Mutations in a minibinder against a HIT domain-containing protein

The target is a eukaryotic HIT domain-containing protein.

Target sequence: MSGGAVQQSPPGEEVAAQAASLFKDSGSPTIFDKIIAKVIPSKIVYEDDKVLAFRDLNPQAPTHILIIPKHRDGLTQLSKAEERHKEILGELLYASTVVAKKEKLDDGYRIVINDGPQGCQSVYHLHIHLVGGRQMKWPPG

Starting binder sequence: QNEGESPYIEYNLDGLEDYVDDSGRTVEDLKKLLKVAERMLKHPKYKNNKRLRKIYRRAKKKLKRRIREEKRAAQ

Predicted structure:
């Protein structure tokens, strides 16, 4: 085995992202739509008329919260953003700061938006990961 | 206790199943799905997932049928 980079066994998140990319544009409801509709239980941290924030079902840190638009409006992923989406993107980013304060992440945190399979996106409904409550490492990934 | 399907796993399997069941899937579409499913089945999280194996087998059967159909159309 040789090459310029060390290759690990693919983690479950990478293969899940590859699977999700096959049906990313289906238009079908996602697991996040079920959470918005309260069909699947979730631990909601923040909610207004445009934004929902809830604890990730598989947390990777002491604080791991997803911040999502309640209306997808074609925002399956960040790279689908158009000019009309500027306001909701601002709302999502601002909501992340409100949630971080509620979670008492005064010592810092990280936000992540994954886009596409190489970004390990596994649900095609735009979402921000807010991750904190431990030392974040550099480089990311 | 199992190492269990999370809601994210169930969501992915729902998506793959719908992909296979779509009547418009071509040979190339099914080959892409099979490649992904094979990678998933190599991972401990998925390797014993009966639903994924069923999806995989259905996709293989459908691929064989589509290949036969293309061969007949080409005469």
């Amino acid at each position: 085995m040789s090459g310029g980079a060390v290759q690990q066994s693919p983690p479950g998140e990478e293969v899940a992202a590859q699977a999700a990319s096959l049906f990313k544009d289906s238009g079908s409801p996602t697991i996040f739509d079920k959470i918005i509709a309260k069909v699947i239980p979730s631990k909601i941290v923040y909610e207004d008329d445009k934004v929902l924030a809830f604890r990730d079902l598989n947390p990777q840190a002491p604080t791991h919260i997803l911040i999502i638009p309640k209306h997808r409006d074609g925002l399956t992923q960040l790279s689908k953003a158009e000019e009309r989406h500027k306001e909701i993107l601002g709302e999502l980013l601002y909501a992340s700061t409100v949630v971080a304060k509620k979670e008492k992440l005064d010592d810092g945190y990280r936000i992540v938006i994954n886009d596409g399979p190489q970004g390990c996106q596994s649900v095609y409904h735009l979402h921000i990961h807010l991750v904190g409550g431990r030392q974040m490492k550099w480089p990311p990934g | 206790q199992n190492e269990g399907e999370s809601p994210y796993i169930e969501y992915n399997l729902d998506g793959l199943e719908d992909y296979v069941d779509d009547s418009g899937r071509t040979v190339e579409d099914l080959k892409k799905l099979l490649k992904v499913a094979e990678r998933m089945l190599k991972h401990p999280k998925y390797k014993n997932n009966k639903r994924l194996r069923k999806i995989y087998r259905r996709a293989k059967k459908k691929l064989k049928r589509r290949i036969r159909e293309e061969k007949r159309a080409a005469q």

The structures shown here are computer models, and every effect on binding is predicted from them rather than measured.

1. The double mutant K32R/H43Y is computed to be favorable relative to the starting design. In the binder's second helix, K32 only grazes target L22, whereas arginine packs against it. In the loop after that helix, H43 lies against target P11 and G12 and hydrogen-bonds to the G12 backbone. Tyrosine gives up that bond but extends the packing to target V15, which binder Y46 ceases to cover. Binder K45 also gains a hydrogen bond to the target P11 backbone and a contact with G12, and binder L16 reaches target F23. Broader packing may explain the gain, although the two mutations cannot be credited separately. Both are carried forward.

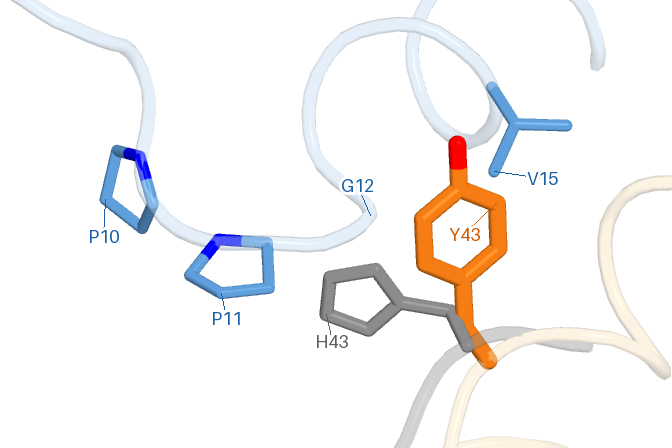
H43Y is shown with target P10, P11, G12 and V15, with the old side chain in gray, the new one in orange and the target's residues in blue. These views use one predicted model apiece and draw its polar contacts as dashes; the text goes by what most predictions agree on, which may be fewer bonds.

2. V36Q is computed to be strongly unfavorable against the best design so far. Binder V36, in the second helix, rests on the target helix around A19 and L22. With glutamine there, the model finds no reliable binding arrangement. A longer, polar side chain probably suits this largely nonpolar patch poorly, since burying an amide is costly unless it finds hydrogen-bond partners. Valine stays.

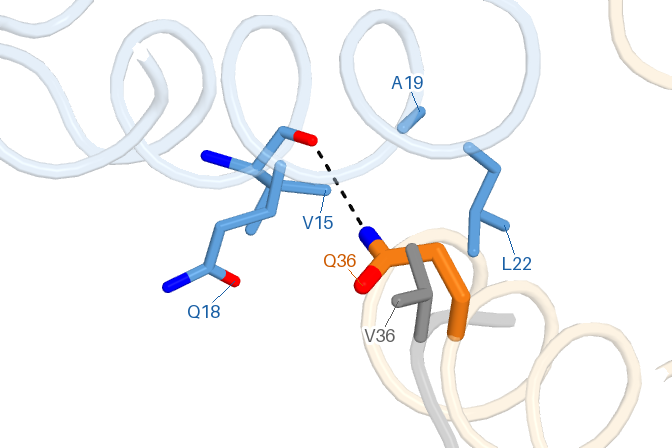
V36Q is shown with target V15, Q18, A19 and L22.

3. For N12I, the computed effect is favorable. Asparagine at this position in the binder's first helix makes only glancing contact with target A16, A20 and F23, while isoleucine packs on A20. These target side chains offer an amide no hydrogen bonds, so a hydrocarbon is plausibly the better match. Binder K45 loses its contact with target G12, but the mutant still becomes the best design so far.

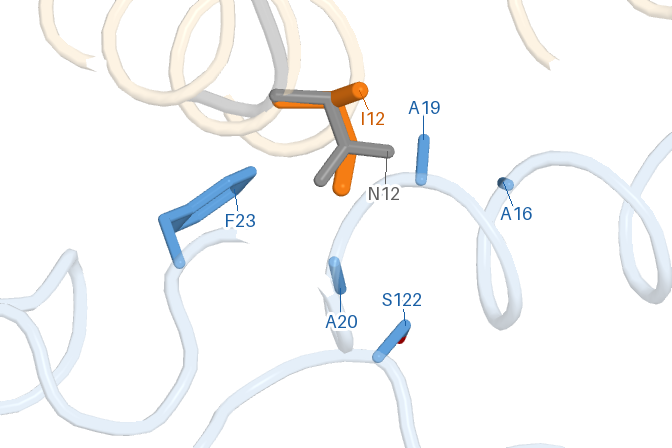
N12I is shown with target A16, A19, A20, F23 and S122.

4. Y19F is computed to be essentially neutral. Both tyrosine and phenylalanine, in the binder's first helix, lie against target L22. The ring therefore seems to supply the contact, with the hydroxyl adding little. The mutation is not adopted at this step.

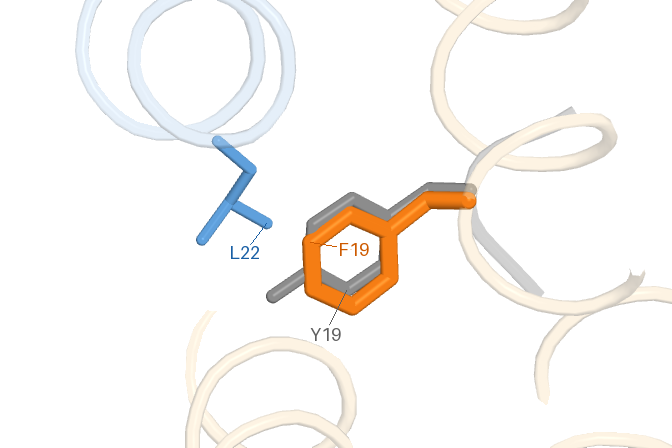
Y19F is shown with target L22.

5. The combination P7A/Y19F/V36I is computed to be favorable. In the binder's first helix, P7 packs on target L57, while alanine only brushes L57 and I31. Binder F19 keeps the contact with target L22. Binder I36 covers target Q18 as well as the A19 and L22 that valine covers in the preceding design. Elsewhere, binder K45 regains target G12 and binder L16 loses target F23. Since Y19F alone is neutral, the gain more likely comes from isoleucine's extra carbon, from alanine's greater preference for a helix, or from both. All three mutations are carried forward.

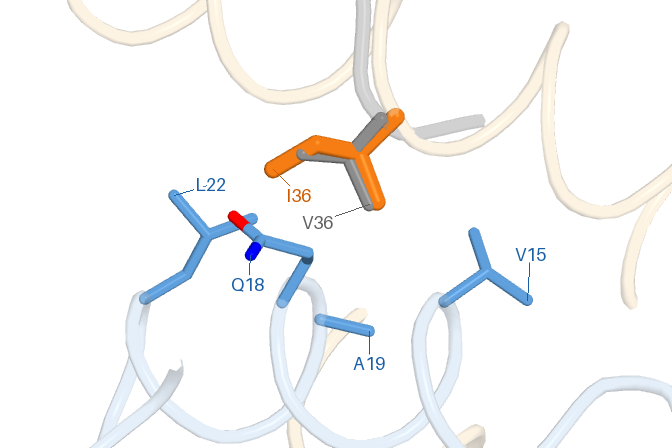
V36I is shown with target V15, Q18, A19 and L22.

6. Q1S/E5R/Y8F is computed to be highly unfavorable. Before mutation, binder Q1 and E5 are at the fringe of the interface, each just reaching target N58. Binder Y8, in the first helix, is much more involved: it packs on target I31, D56, L57, N58 and V123 and hydrogen-bonds to D56. The mutant cannot be placed on the target with confidence. Phenylalanine lacks the hydroxyl that presumably makes this bond, but E5R also reverses a charge, and the cause cannot be assigned to one mutation. None is kept.

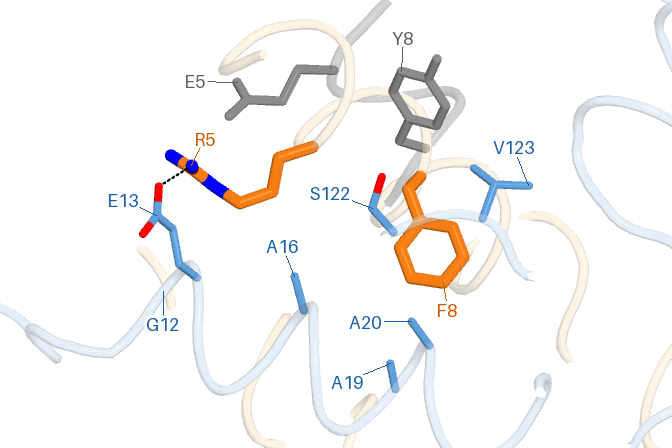
Y8F and E5R are shown with target G12, E13, A16, A19, A20, S122 and V123.

7. The computed effect of A7M/F19D/Y46E is strongly unfavorable. Binder A7 has only light contact with target I31 and L57, and binder Y46, in a loop, with target G12, V15 and A16. Binder F19 packs on target L22. No dependable complex emerges for the mutant. Replacing a ring with a short, charged aspartate beside a leucine is a likely penalty, though the bulkier methionine and the added glutamate may contribute. The best design so far is unchanged.

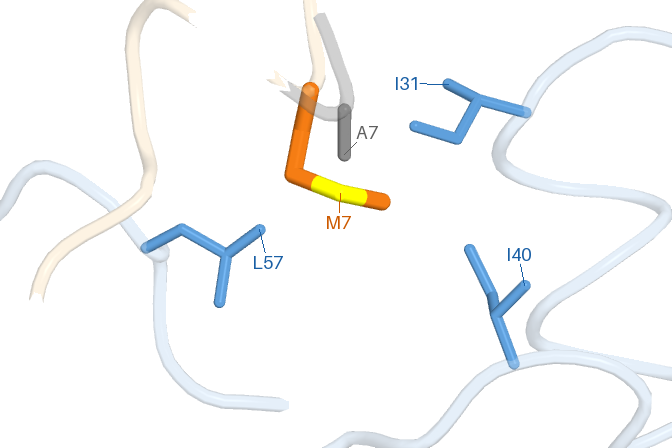
A7M is shown with target I31, I40 and L57.

8. Y11L/L16V/R32K is computed to be very unfavorable. In the first helix, binder Y11 spans target F23, T30, I31 and V123, and binder L16 sits on target A19. In the second, binder R32 lies against target L22. The mutations remove a ring, shorten a nonpolar side chain and restore the original lysine, leaving the binder's position uncertain. Reduced packing at several points is a reasonable explanation, but the individual costs are unresolved. All three are discarded.

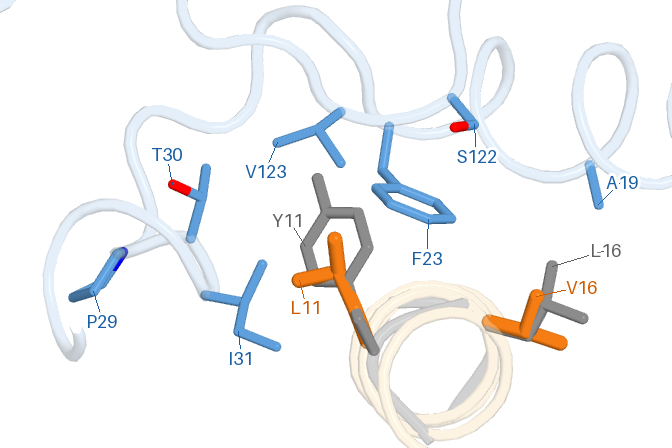
Y11L and L16V are shown with target A19, F23, P29, T30, I31, S122 and V123.

9. With Q1S/L33I/I36V, the change is computed to be unfavorable. Binder residue 1, previously just in reach of target N58, now forms a backbone-to-backbone hydrogen bond with target L57. In the second helix, binder I33 keeps leucine's contact with target L22, while V36 retains target A19 and L22 but loses Q18. Binder Y8 also rearranges: it leaves target I31 and D56, breaking the D56 hydrogen bond, and instead packs on A16 and S122 and bonds to the S122 backbone. The new bonds apparently do not make up for the losses, and the mutant is set aside.

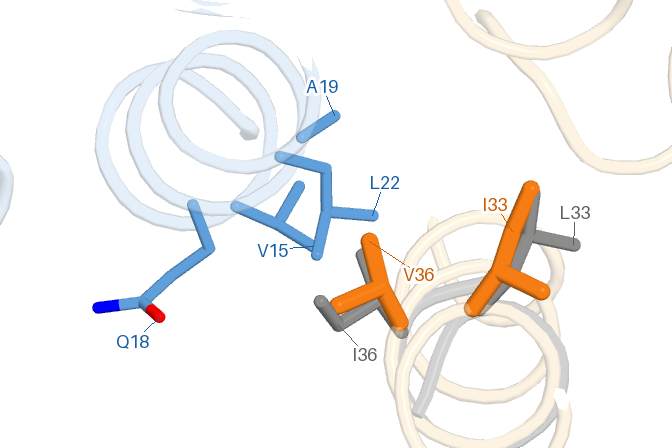
I36V and L33I are shown with target V15, Q18, A19 and L22.

10. On its own, Y11R is computed to be strongly unfavorable. Binder Y11 lays its ring against target F23, T30, I31 and V123, and the arginine mutant has no well-defined place on the target. A long, flexible, positively charged side chain probably cannot stand in for a flat ring on this mostly nonpolar surface. Tyrosine is retained.

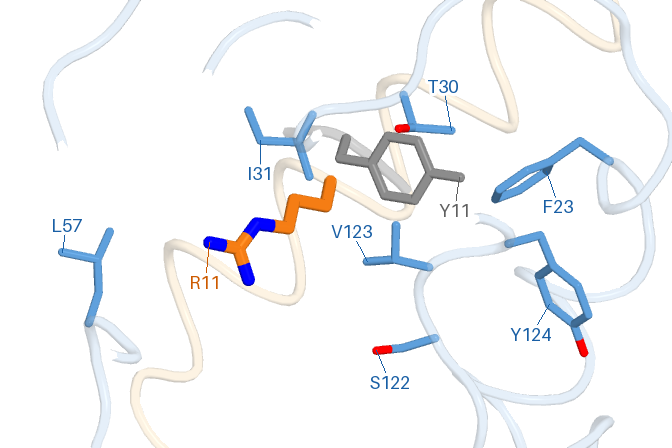
Y11R is shown with target F23, T30, I31, L57, S122, V123 and Y124.

11. E5M/Y8L/K45L is computed to be unfavorable. Binder M5 packs on target N58 more fully than glutamate does, and binder Y46 regains target V15. However, leucine at binder position 8 only skims target I31, S122 and V123, losing tyrosine's broad packing and its bond to D56. In the binder loop, K45 has a hydrogen bond to the target P11 backbone, packing on G12 and a salt bridge with E13, of which leucine keeps only a faint touch on P11. Either loss could outweigh the added packing. The mutations are not carried forward.

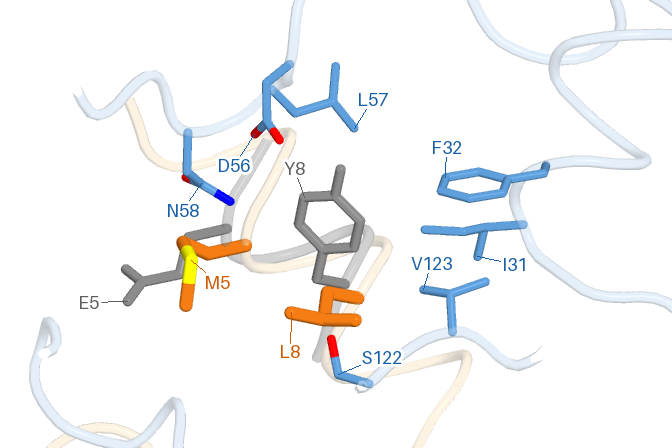
Y8L and E5M are shown with target I31, F32, D56, L57, N58, S122 and V123.

12. The single mutation F19I is computed to be unfavorable. Binder I19 keeps the contact with target L22 and even adds F23, but binder Y8 again moves from target I31 and D56 to A16 and S122. The local contacts do not explain the decline. Since tyrosine and phenylalanine perform alike here, the position may prefer an aromatic ring. Phenylalanine stays.

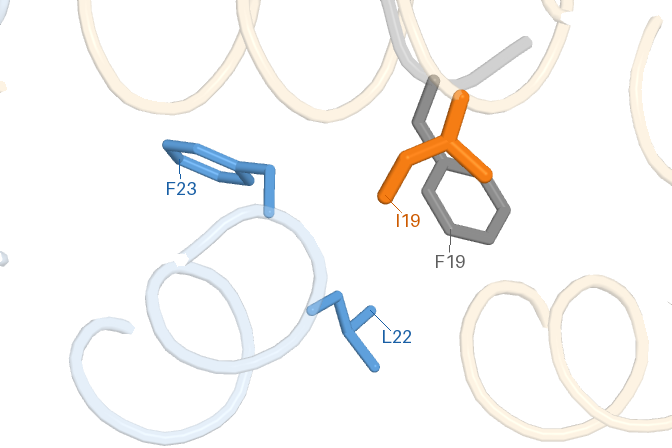
F19I is shown with target L22 and F23.

13. I36L is computed to be markedly unfavorable. Binder L36 touches the same target residues as isoleucine, Q18, A19 and L22, but the binder shifts on the target. Binder Y8 loses its packing on target D56 and L57 and its bond to D56, gaining only contact with S122. Leucine and isoleucine have the same composition, so shape is the likely cause. Valine and isoleucine branch at the beta carbon, next to the backbone, whereas leucine and glutamine carry their bulk farther out and may fit less well against the target helix. Isoleucine is retained.

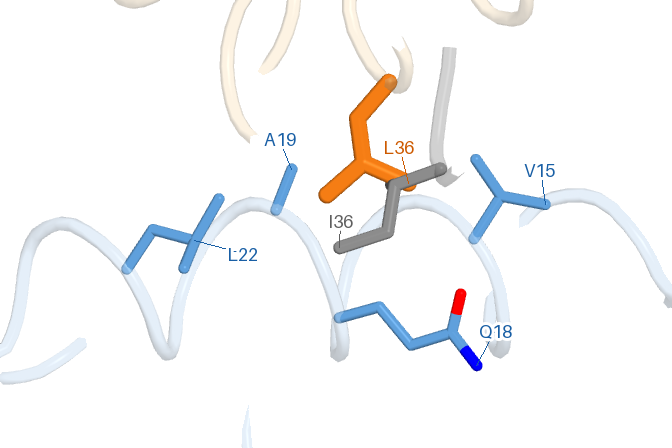
I36L is shown with target V15, Q18, A19 and L22.

14. For Y11H, the computed effect is close to neutral. Histidine at binder position 11 preserves packing on target T30, I31 and V123, loses F23, and adds a hydrogen bond to the target S122 backbone. The bond may offset the smaller ring. Together with the arginine mutant and the leucine-containing triple mutant, this suggests that a flat aromatic side chain matters more than tyrosine specifically. Y11 remains in the best design so far.

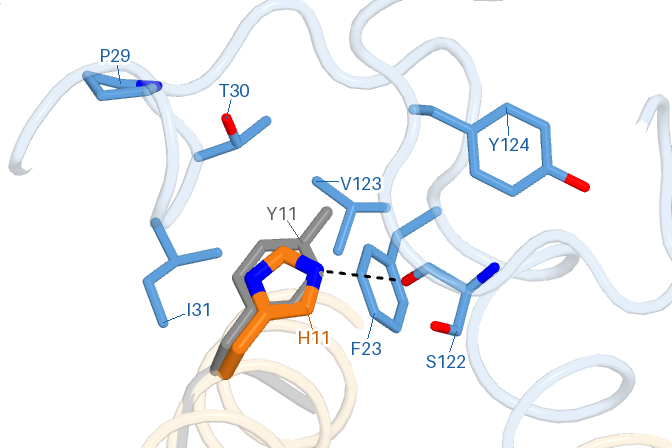
Y11H is shown with target F23, P29, T30, I31, S122, V123 and Y124.

15. L33M is computed to be unfavorable. Both side chains reach target L22 from the binder's second helix, so the contact itself offers no explanation. Binder Y8 once more exchanges target I31 and D56 for A16 and S122. Leucine's particular shape may seat the helix better than flexible methionine does, and it is kept.

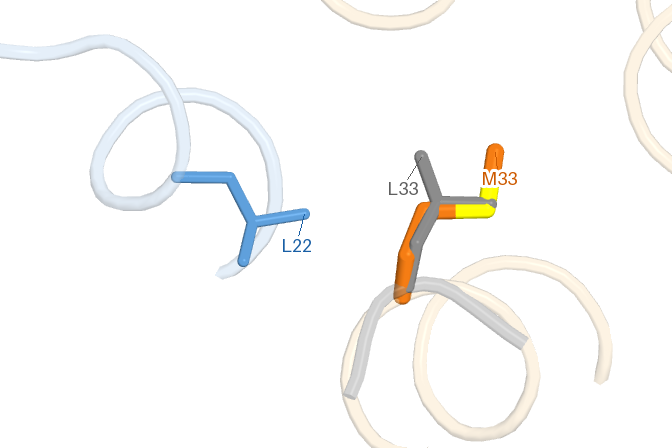
L33M is shown with target L22.

16. The computed effect of R32G is unfavorable. Binder R32 packs on target L22, presumably through its hydrocarbon stem, while glycine has no lasting contact with the target. Glycine also tends to destabilize helices, and either effect could contribute. Binder Y8 makes the same move away from target I31 and D56, whose recurrence with such different mutations suggests that its placement is easily disturbed. Arginine stays.

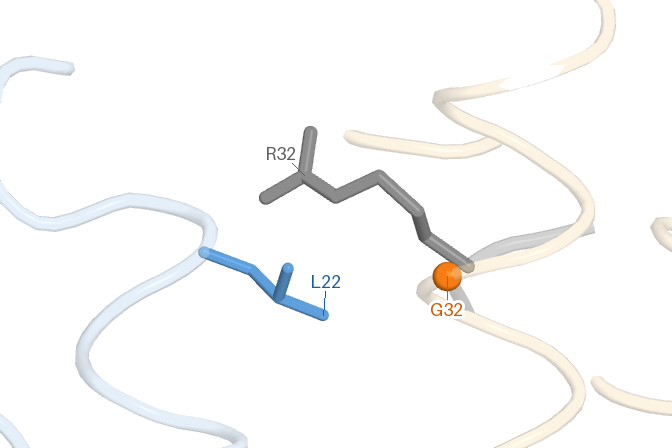
R32G is shown with target L22.

The best design overall is the one reached with mutant 5, which carries P7A/N12I/Y19F/K32R/V36I/H43Y. It is computed to be far more favorable than the starting design, and its interface is modeled with confidence.

Final binder sequence: QNEGESAYIEYILDGLEDFVDDSGRTVEDLKRLLKIAERMLKYPKYKNNKRLRKIYRRAKKKLKRRIREEKRAAQ

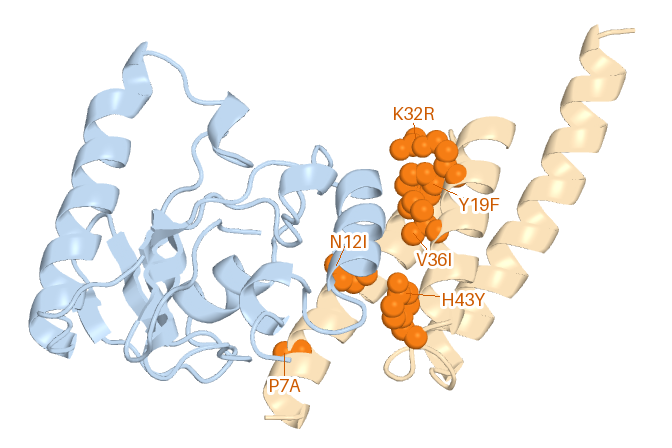
The whole final complex is shown with the target in pale blue, the binder in pale orange and the side chains that differ from the start as orange spheres.

For this target, the predictions favor nonpolar coverage of the helix bearing V15, A19, A20 and L22. On the binder, that means isoleucine at 12, an aromatic ring at 19, leucine at 33 and a beta-branched residue at 36, with isoleucine in the best design. Binder L16, R32, R39 and M40 complete this surface.

Beside that helix, the predictions favor two rings from the binder's first helix. Tyrosine at 8 packs between target I31, V123 and the D56 to N58 loop and hydrogen-bonds to D56, while tyrosine or histidine at 11 covers target T30, I31 and V123. At the other end, binder Y43 lies on target P11, G12 and V15, and binder K45 pairs with the target P11 backbone and E13. The evidence for positions 8, 43 and 45 comes from contacts and combined mutants, so it is less direct.

The predictions disfavor glutamine or leucine at binder position 36 and arginine at 11 most clearly, followed by isoleucine at 19, methionine at 33 and glycine at 32. Nonpolar character alone appears insufficient: the favored side chains also have shapes that leave binder Y8 in place against target D56.